User: The target is Autophagy-related protein 8, with this sequence: MRSQFKDDFSFEKRKTESQRIREKYPDRIPVICEKVDKSDIAAIDKKKYLVPSDLTVGQFVYVIRKRIKLSPEKAIFIFIDEILPPTAALMSTIYEEHKSEDGFLYITYSGENTFGTVFPF

The starting minibinder is: MKKVKAYAVEDGEEYEIDLEELLAKKDNEGAYVDAIAKDGKTYDAIVAEHKGNTVTLYGLIKDDDDTVEIVKLKVILQ

Expert: All structures and binding effects discussed here are computed predictions, not measurements.

User: Can I make the binder mutation Y58E without losing binding?

Expert: No, predicted binding drops. Binder Tyr58, on strand 5, rests against target Pro52, Leu55 and Gln59 and hydrogen-bonds to Asp54. The glutamate variant cannot be placed reliably, so its contacts are unknown. Plausibly, it gives up the ring's packing and brings a negative charge near target Asp54.

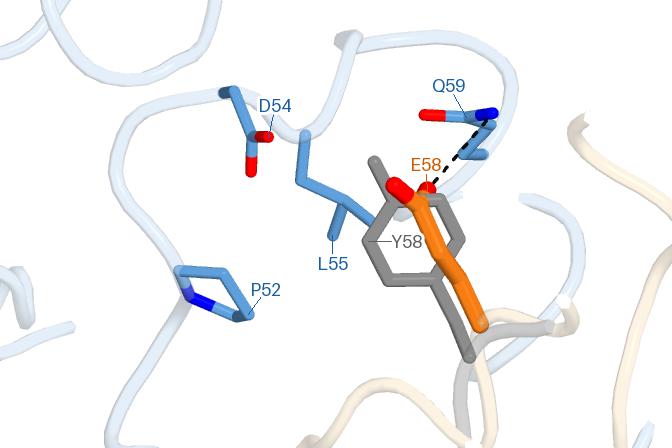
Y58E beside target Pro52, Asp54, Leu55 and Gln59, with the old side chain gray, the new one orange and target residues blue. In every panel, a dashed line is a polar contact in that particular model; some don't hold up in repeat predictions, and the text doesn't count them.

User: How does E29P with Y32F and I46F fare against the starting design?

Expert: It fares far better in the predictions and becomes the running best. On strand 3, binder Tyr32 only grazes target Lys66, whereas Phe32 packs against both Tyr62 and Lys66. On strand 4, binder Phe46 keeps isoleucine's contact with target Tyr62 and adds Gln59. In the loop, binder Pro29 gives up glutamate's salt bridge to target Arg65 and most of its contact with Tyr62. Aromatic packing may outweigh that loss, though this step cannot divide the credit.

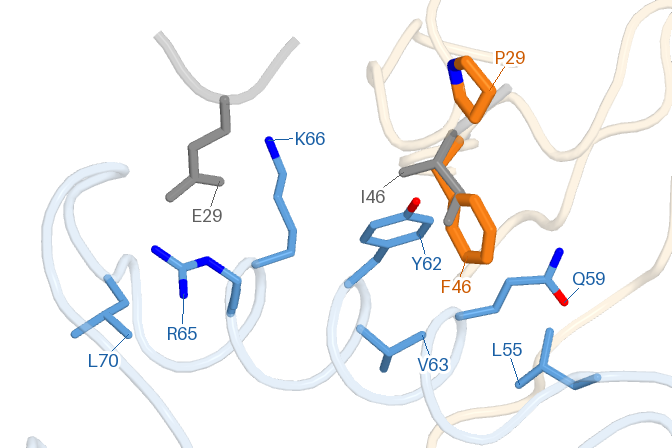
I46F and E29P near target Gln59, Tyr62, Arg65 and Lys66.

User: Is going back with F32Y a neutral change?

Expert: No, it is predicted to be highly detrimental. Binder Tyr32 holds neither target Tyr62 nor Lys66 steadily, and binder Phe46 loses target Gln59. Only a hydroxyl is added, which suggests that it prevents the ring from seating and that Phe32 matters to the preceding gain.

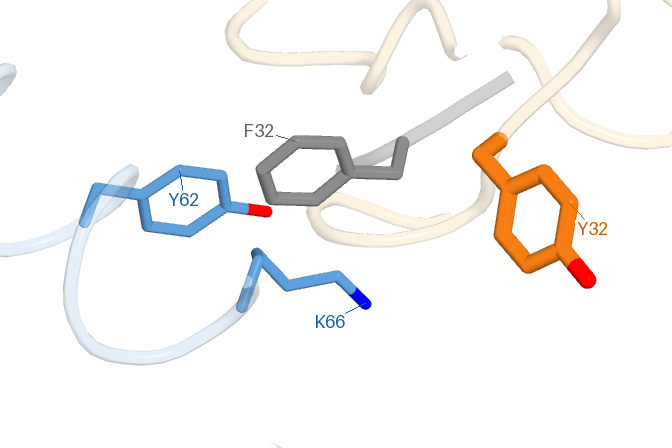
F32Y with target Tyr62 and Lys66.

User: Is the binder improved by F46I, T67F and V68I together?

Expert: It appears not; modelled binding worsens sharply. Binder Ile46 keeps target Tyr62 but trades Gln59 for Val63. On strand 6, binder Phe67 extends threonine's contacts to target Glu17, Ile21, Tyr49 and Phe104, while binder Ile68 adds target Arg67. These broader contacts don't explain the drop, and no single mutation can be blamed.

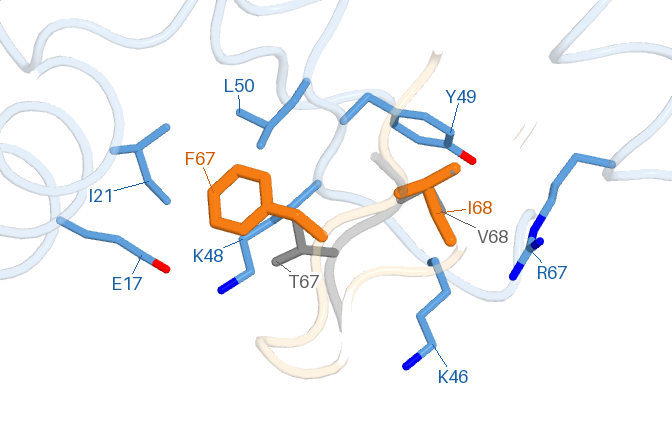
V68I and T67F among target Glu17, Ile21, Tyr49 and Arg67.

User: Would F32A bind any differently from the running best?

Expert: Yes, more weakly, by prediction. Binder Ala32 still touches target Lys66 but loses Tyr62. A methyl group is probably too short to span both as the phenyl ring does.

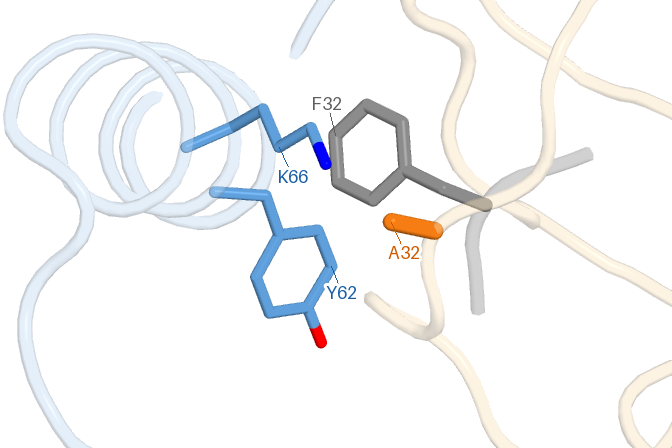
F32A beside target Tyr62 and Lys66.

User: Any binding benefit from F32D?

Expert: None; it is a predicted liability. Binder Asp32 packs against target Lys66 and forms a salt bridge with it, but loses Tyr62. The charge pair apparently cannot replace the ring's packing.

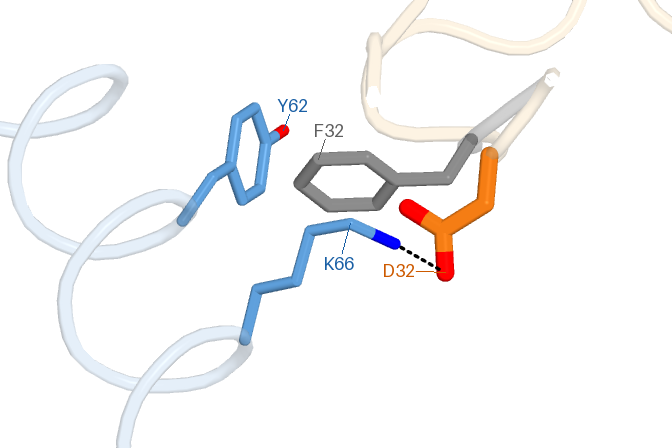
F32D beside target Tyr62 and Lys66.

User: Can I combine F46Y, A48E and D66E without losing binding?

Expert: No, binding is expected to drop. Binder Tyr46 retains the packing on target Gln59 and Tyr62 and adds a hydrogen bond to the Gln59 backbone. Binder Glu48, like alanine, only brushes that glutamine. Binder Glu66 loses aspartate's salt bridge to target Lys48, a possible cause that this step doesn't isolate.

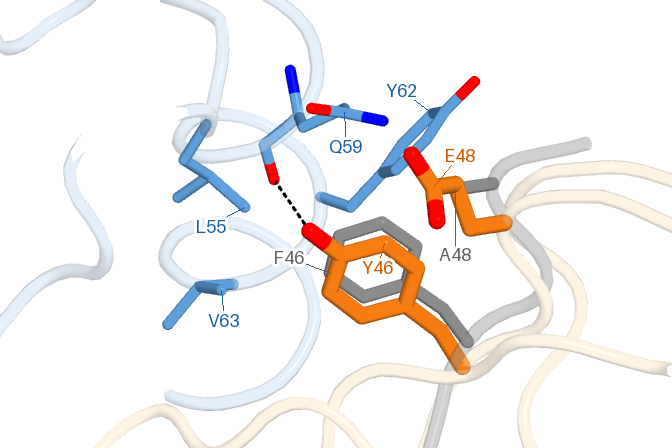
F46Y and A48E near target Leu55, Gln59, Tyr62 and Val63.

User: Briefly, how does I70Y compare with the running best?

Expert: It is predicted to fare worse. Binder Ile70, on strand 6, pairs its backbone with target Leu50 and packs against Pro52 and Val63. Tyrosine keeps the pairing and Val63 but loses Pro52, and binder Leu60 comes off target Val63. This hydrophobic patch seems to suit a compact aliphatic side chain better than a long ring with a polar tip.

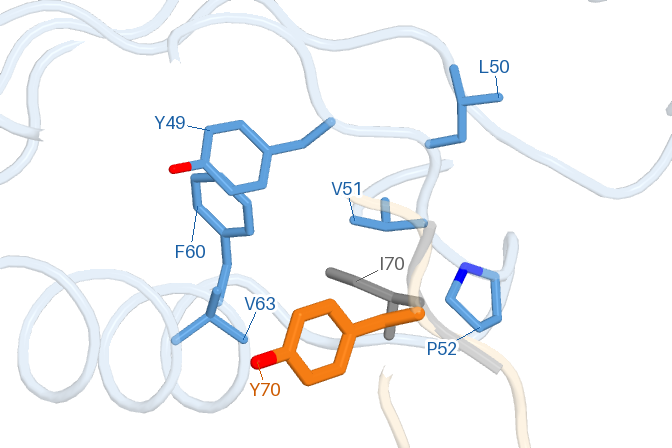
I70Y among target Leu50, Pro52, Phe60 and Val63.

User: Are P29L, G30F and K72H together neutral as far as binding goes?

Expert: No, the combination is predicted to be detrimental. Binder Leu29 loses proline's faint contact with target Tyr62. Binder Phe30 lies against target Gln59 and Tyr62 and hydrogen-bonds through its backbone to the latter, which glycine only skims. Binder His72 replaces lysine's packing and salt bridge with target Asp54 by a hydrogen bond. Histidine is mostly uncharged, so the lost charge pair may contribute, but the three effects cannot be separated.

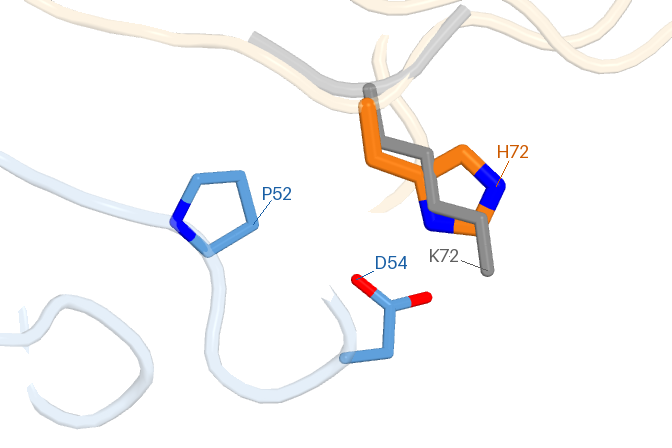
K72H beside target Pro52 and Asp54.

User: Is the binder improved by T67Y?

Expert: It appears so; predicted binding improves, and the mutation joins the running best. Binder Thr67 touches target Lys48 and Leu50. Tyrosine keeps both, adds Ile21 and Tyr49, and hydrogen-bonds to Glu17, although binder Asp65 loses a backbone hydrogen bond to target Lys46. The ring likely covers nonpolar surface beyond threonine's reach while its hydroxyl finds a polar partner. The earlier T67F comes with other mutations, so it cannot show whether the hydroxyl is essential.

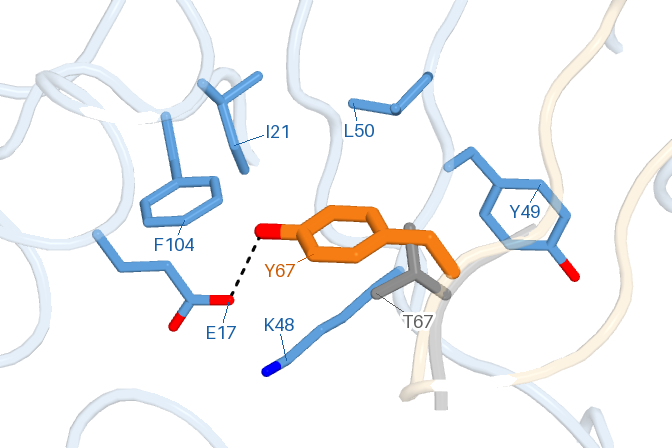
T67Y among target Glu17, Ile21, Lys48, Tyr49 and Leu50.

User: Would D44M change how the binder holds the target?

Expert: Yes, it is expected to bind much more weakly. Binder Asp44, on strand 4, lies against target Lys66 and forms a salt bridge with it. Methionine makes no lasting contact, and binder Phe32 also loses target Tyr62. The aspartate may help keep this side of the binder's sheet seated against the target helix.

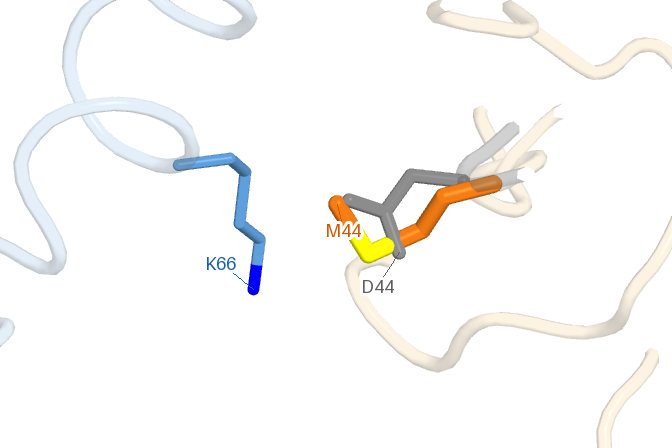
D44M beside target Lys66.

User: Any gain in binding from L60K?

Expert: None; it is a large predicted liability. Binder Leu60, on strand 5, sits against target Val63. The modelled placement of the lysine variant is too uncertain to give contacts. A likely cost is pushing a charged amine against nonpolar surface, close to positively charged target Lys46 and Arg67.

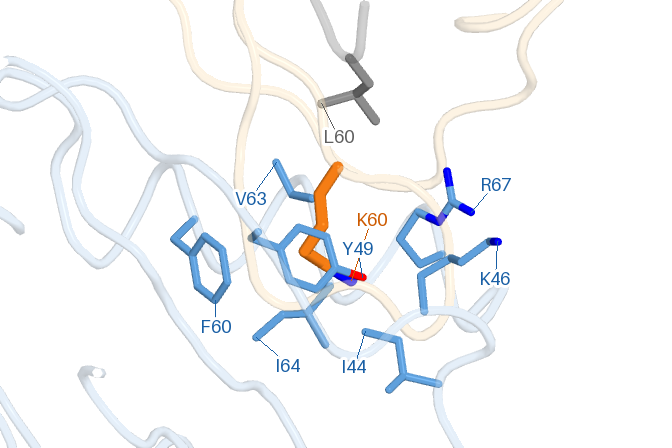
L60K, with the variant laid onto the earlier design's pose, near target Lys46, Phe60, Val63 and Arg67.

User: Can I order F32I with D66W and V68I without worrying about binding?

Expert: No, predicted binding falls steeply. Binder Ile32 keeps target Lys66 but loses Tyr62. Binder Trp66 leans on target Lys48 in place of aspartate's salt bridge. Binder Ile68 keeps valine's backbone pairing and its packing against target Lys46 and Tyr49, and adds Arg67. The lost ring contact and charge pair are both plausible causes, though V68I cannot be cleared either.

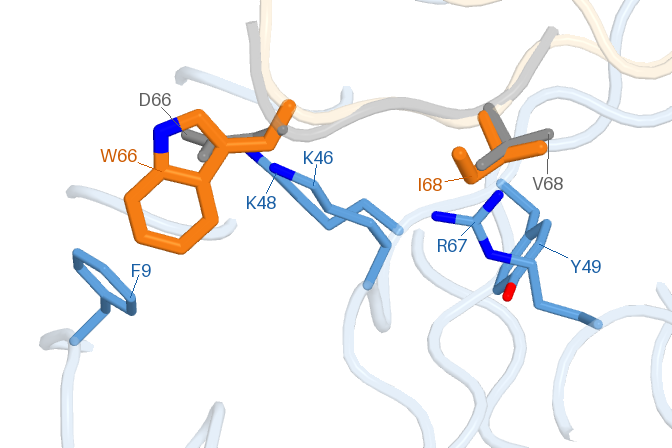
V68I and D66W near target Lys46, Lys48, Tyr49 and Arg67.

User: How does Y58I fare against the running best?

Expert: It fares worse in the predictions. Binder Ile58 keeps target Leu55 and picks up Gln59, but gives up tyrosine's contact with Pro52 and its hydrogen bond to Asp54. Elsewhere, binder Phe32 loses target Tyr62, and binder Asp44 loses target Lys66. Together with Y58E, this suggests that the site suits a side chain offering both a broad ring and a hydrogen-bond donor.

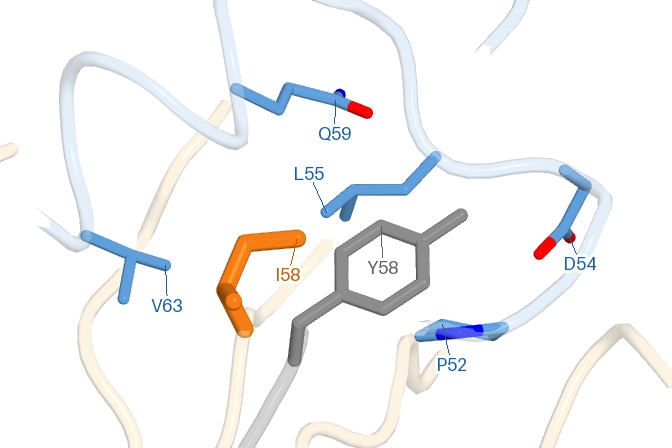
Y58I beside target Pro52, Asp54, Leu55 and Gln59.

User: Is K62E a neutral change?

Expert: No, it is predicted to be beneficial, and it is carried into the running best. Binder Lys62, on strand 5, has no stable partner, whereas glutamate forms a salt bridge with target Arg67. Reversing the charge probably turns an unfavorable neighbor into an attractive one. Binder Asp65 also gains a salt bridge to target Lys24, while binder Asp44 loses its bridge to target Lys66 but still rests against it.

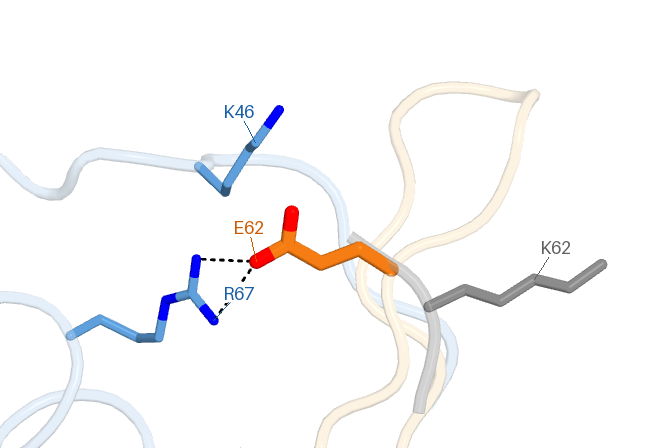
K62E near target Lys46 and Arg67.

User: Does F32L improve the binder?

Expert: It appears not; computed binding is far worse. Binder Leu32 keeps no steady hold on target Tyr62 or Lys66. Binder Asp44, Phe46 and Tyr58 also lose target Lys66, Gln59 and Pro52 respectively, with Tyr58 taking up target Gln59 and Val63 instead. Hydrophobicity alone seems insufficient at position 32, where the flat shape of the phenyl ring probably matters.

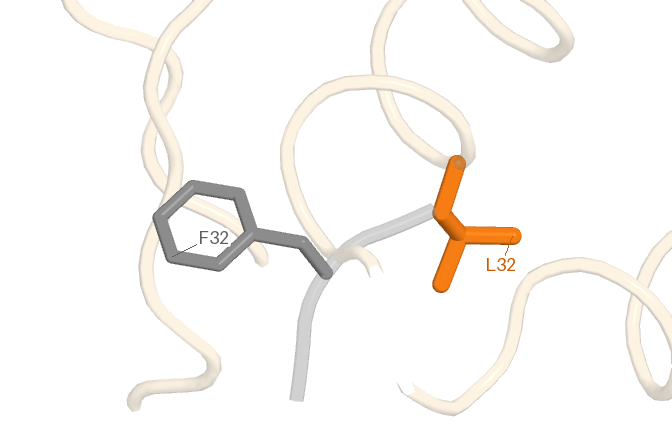
F32L, with the old binder laid onto the new pose and no target residue close enough to be drawn.

User: Would A48S, Y58L and I70Y together bind any differently?

Expert: Yes, far more weakly, as modelled. Binder Ser48 hydrogen-bonds to target Gln59, which alanine only brushes. Binder Leu58 loses target Pro52 and Asp54 and merely grazes Leu55 and Gln59. Binder Tyr70 keeps isoleucine's contacts and adds target Val51. Earlier steps disfavor both I70Y and replacing Tyr58, so each may contribute, although the contacts at position 70 show no obvious penalty here.

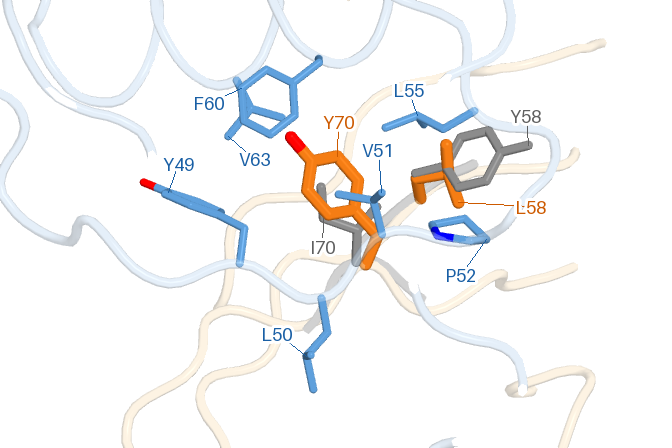
I70Y and Y58L among target Val51, Pro52, Leu55, Phe60 and Val63.

User: Any binding benefit from E69T?

Expert: Essentially no benefit and no harm are predicted, and the running best keeps Glu69. On strand 6, binder Thr69 retains glutamate's packing against target Arg28 and Leu50 but loses the salt bridge to Arg28. Binder Asp65 also loses its bridge to target Lys24. These charge pairs apparently add little overall, perhaps because water competes for them.

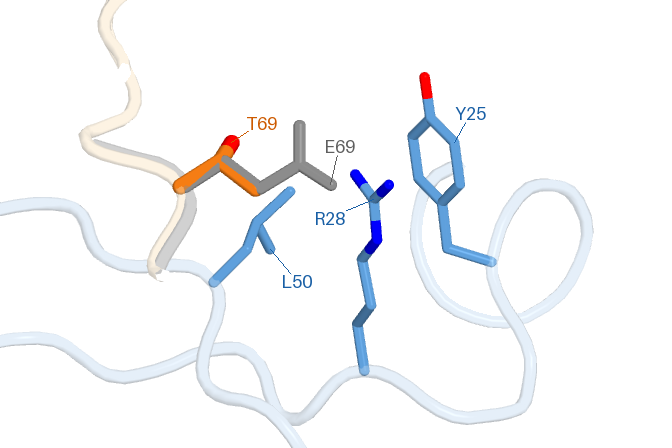
E69T beside target Tyr25, Arg28 and Leu50.

User: Can I make D65E without losing binding?

Expert: Yes, predicted binding holds about steady, and the running best stays as it is. In the binder's loop, Glu65 keeps aspartate's salt bridges to target Arg20 and Lys24 and its backbone hydrogen bond to Lys48. The longer side chain also comes near negatively charged target Glu17, with no evident net cost. Either acid seems to serve.

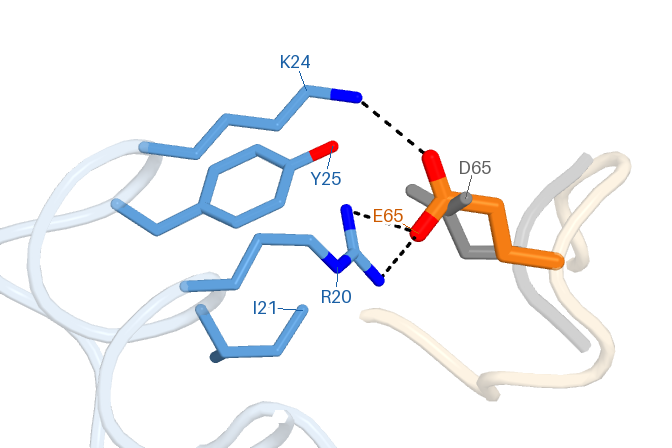
D65E near target Arg20, Ile21, Lys24 and Tyr25.

User: Which design is best overall?

Expert: The one carrying E29P, Y32F, I46F, K62E and T67Y, which is predicted to bind far better than the start, with a confidently modelled interface. Its sequence is: MKKVKAYAVEDGEEYEIDLEELLAKKDNPGAFVDAIAKDGKTYDAFVAEHKGNTVTLYGLIEDDDDYVEIVKLKVILQ

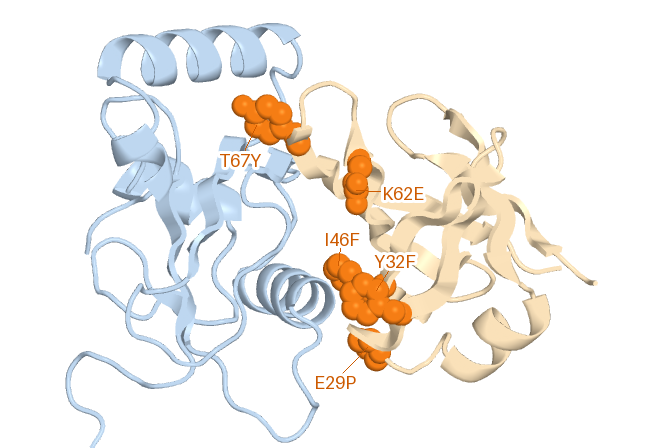
The whole final complex, with the target pale blue, the binder pale orange and the side chains that differ from the start as orange spheres.

User: What does this target want from a binder?

Expert: The predictions favor a binder strand that pairs with the backbone of target Lys48 and Leu50, here through Val68 and Ile70. On that strand, they favor a compact aliphatic side chain at position 70, against target Pro52, Leu55, Phe60 and Val63, and tyrosine at 67, reaching target Ile21 and Glu17.

Across the binder's sheet, they favor phenylalanine at 32 to span target Tyr62 and Lys66, tyrosine at 58 for target Pro52, Asp54 and Leu55, and nonpolar leucine at 60 against target Val63. Binder Phe46 covers target Gln59, Tyr62 and Val63, though no step tests it alone.

Around this core, they favor acids at binder positions 44 and 62, facing target Lys66 and Arg67. Binder Asp66 and Lys72 also form salt bridges, but their separate worth is unknown. Position 65 accepts either acid, and 69 tolerates threonine.

They disfavor a hydroxyl, an acid or an aliphatic side chain at binder position 32, loss of the ring at 58, methionine at 44, lysine at 60 or 62, and tyrosine at 70.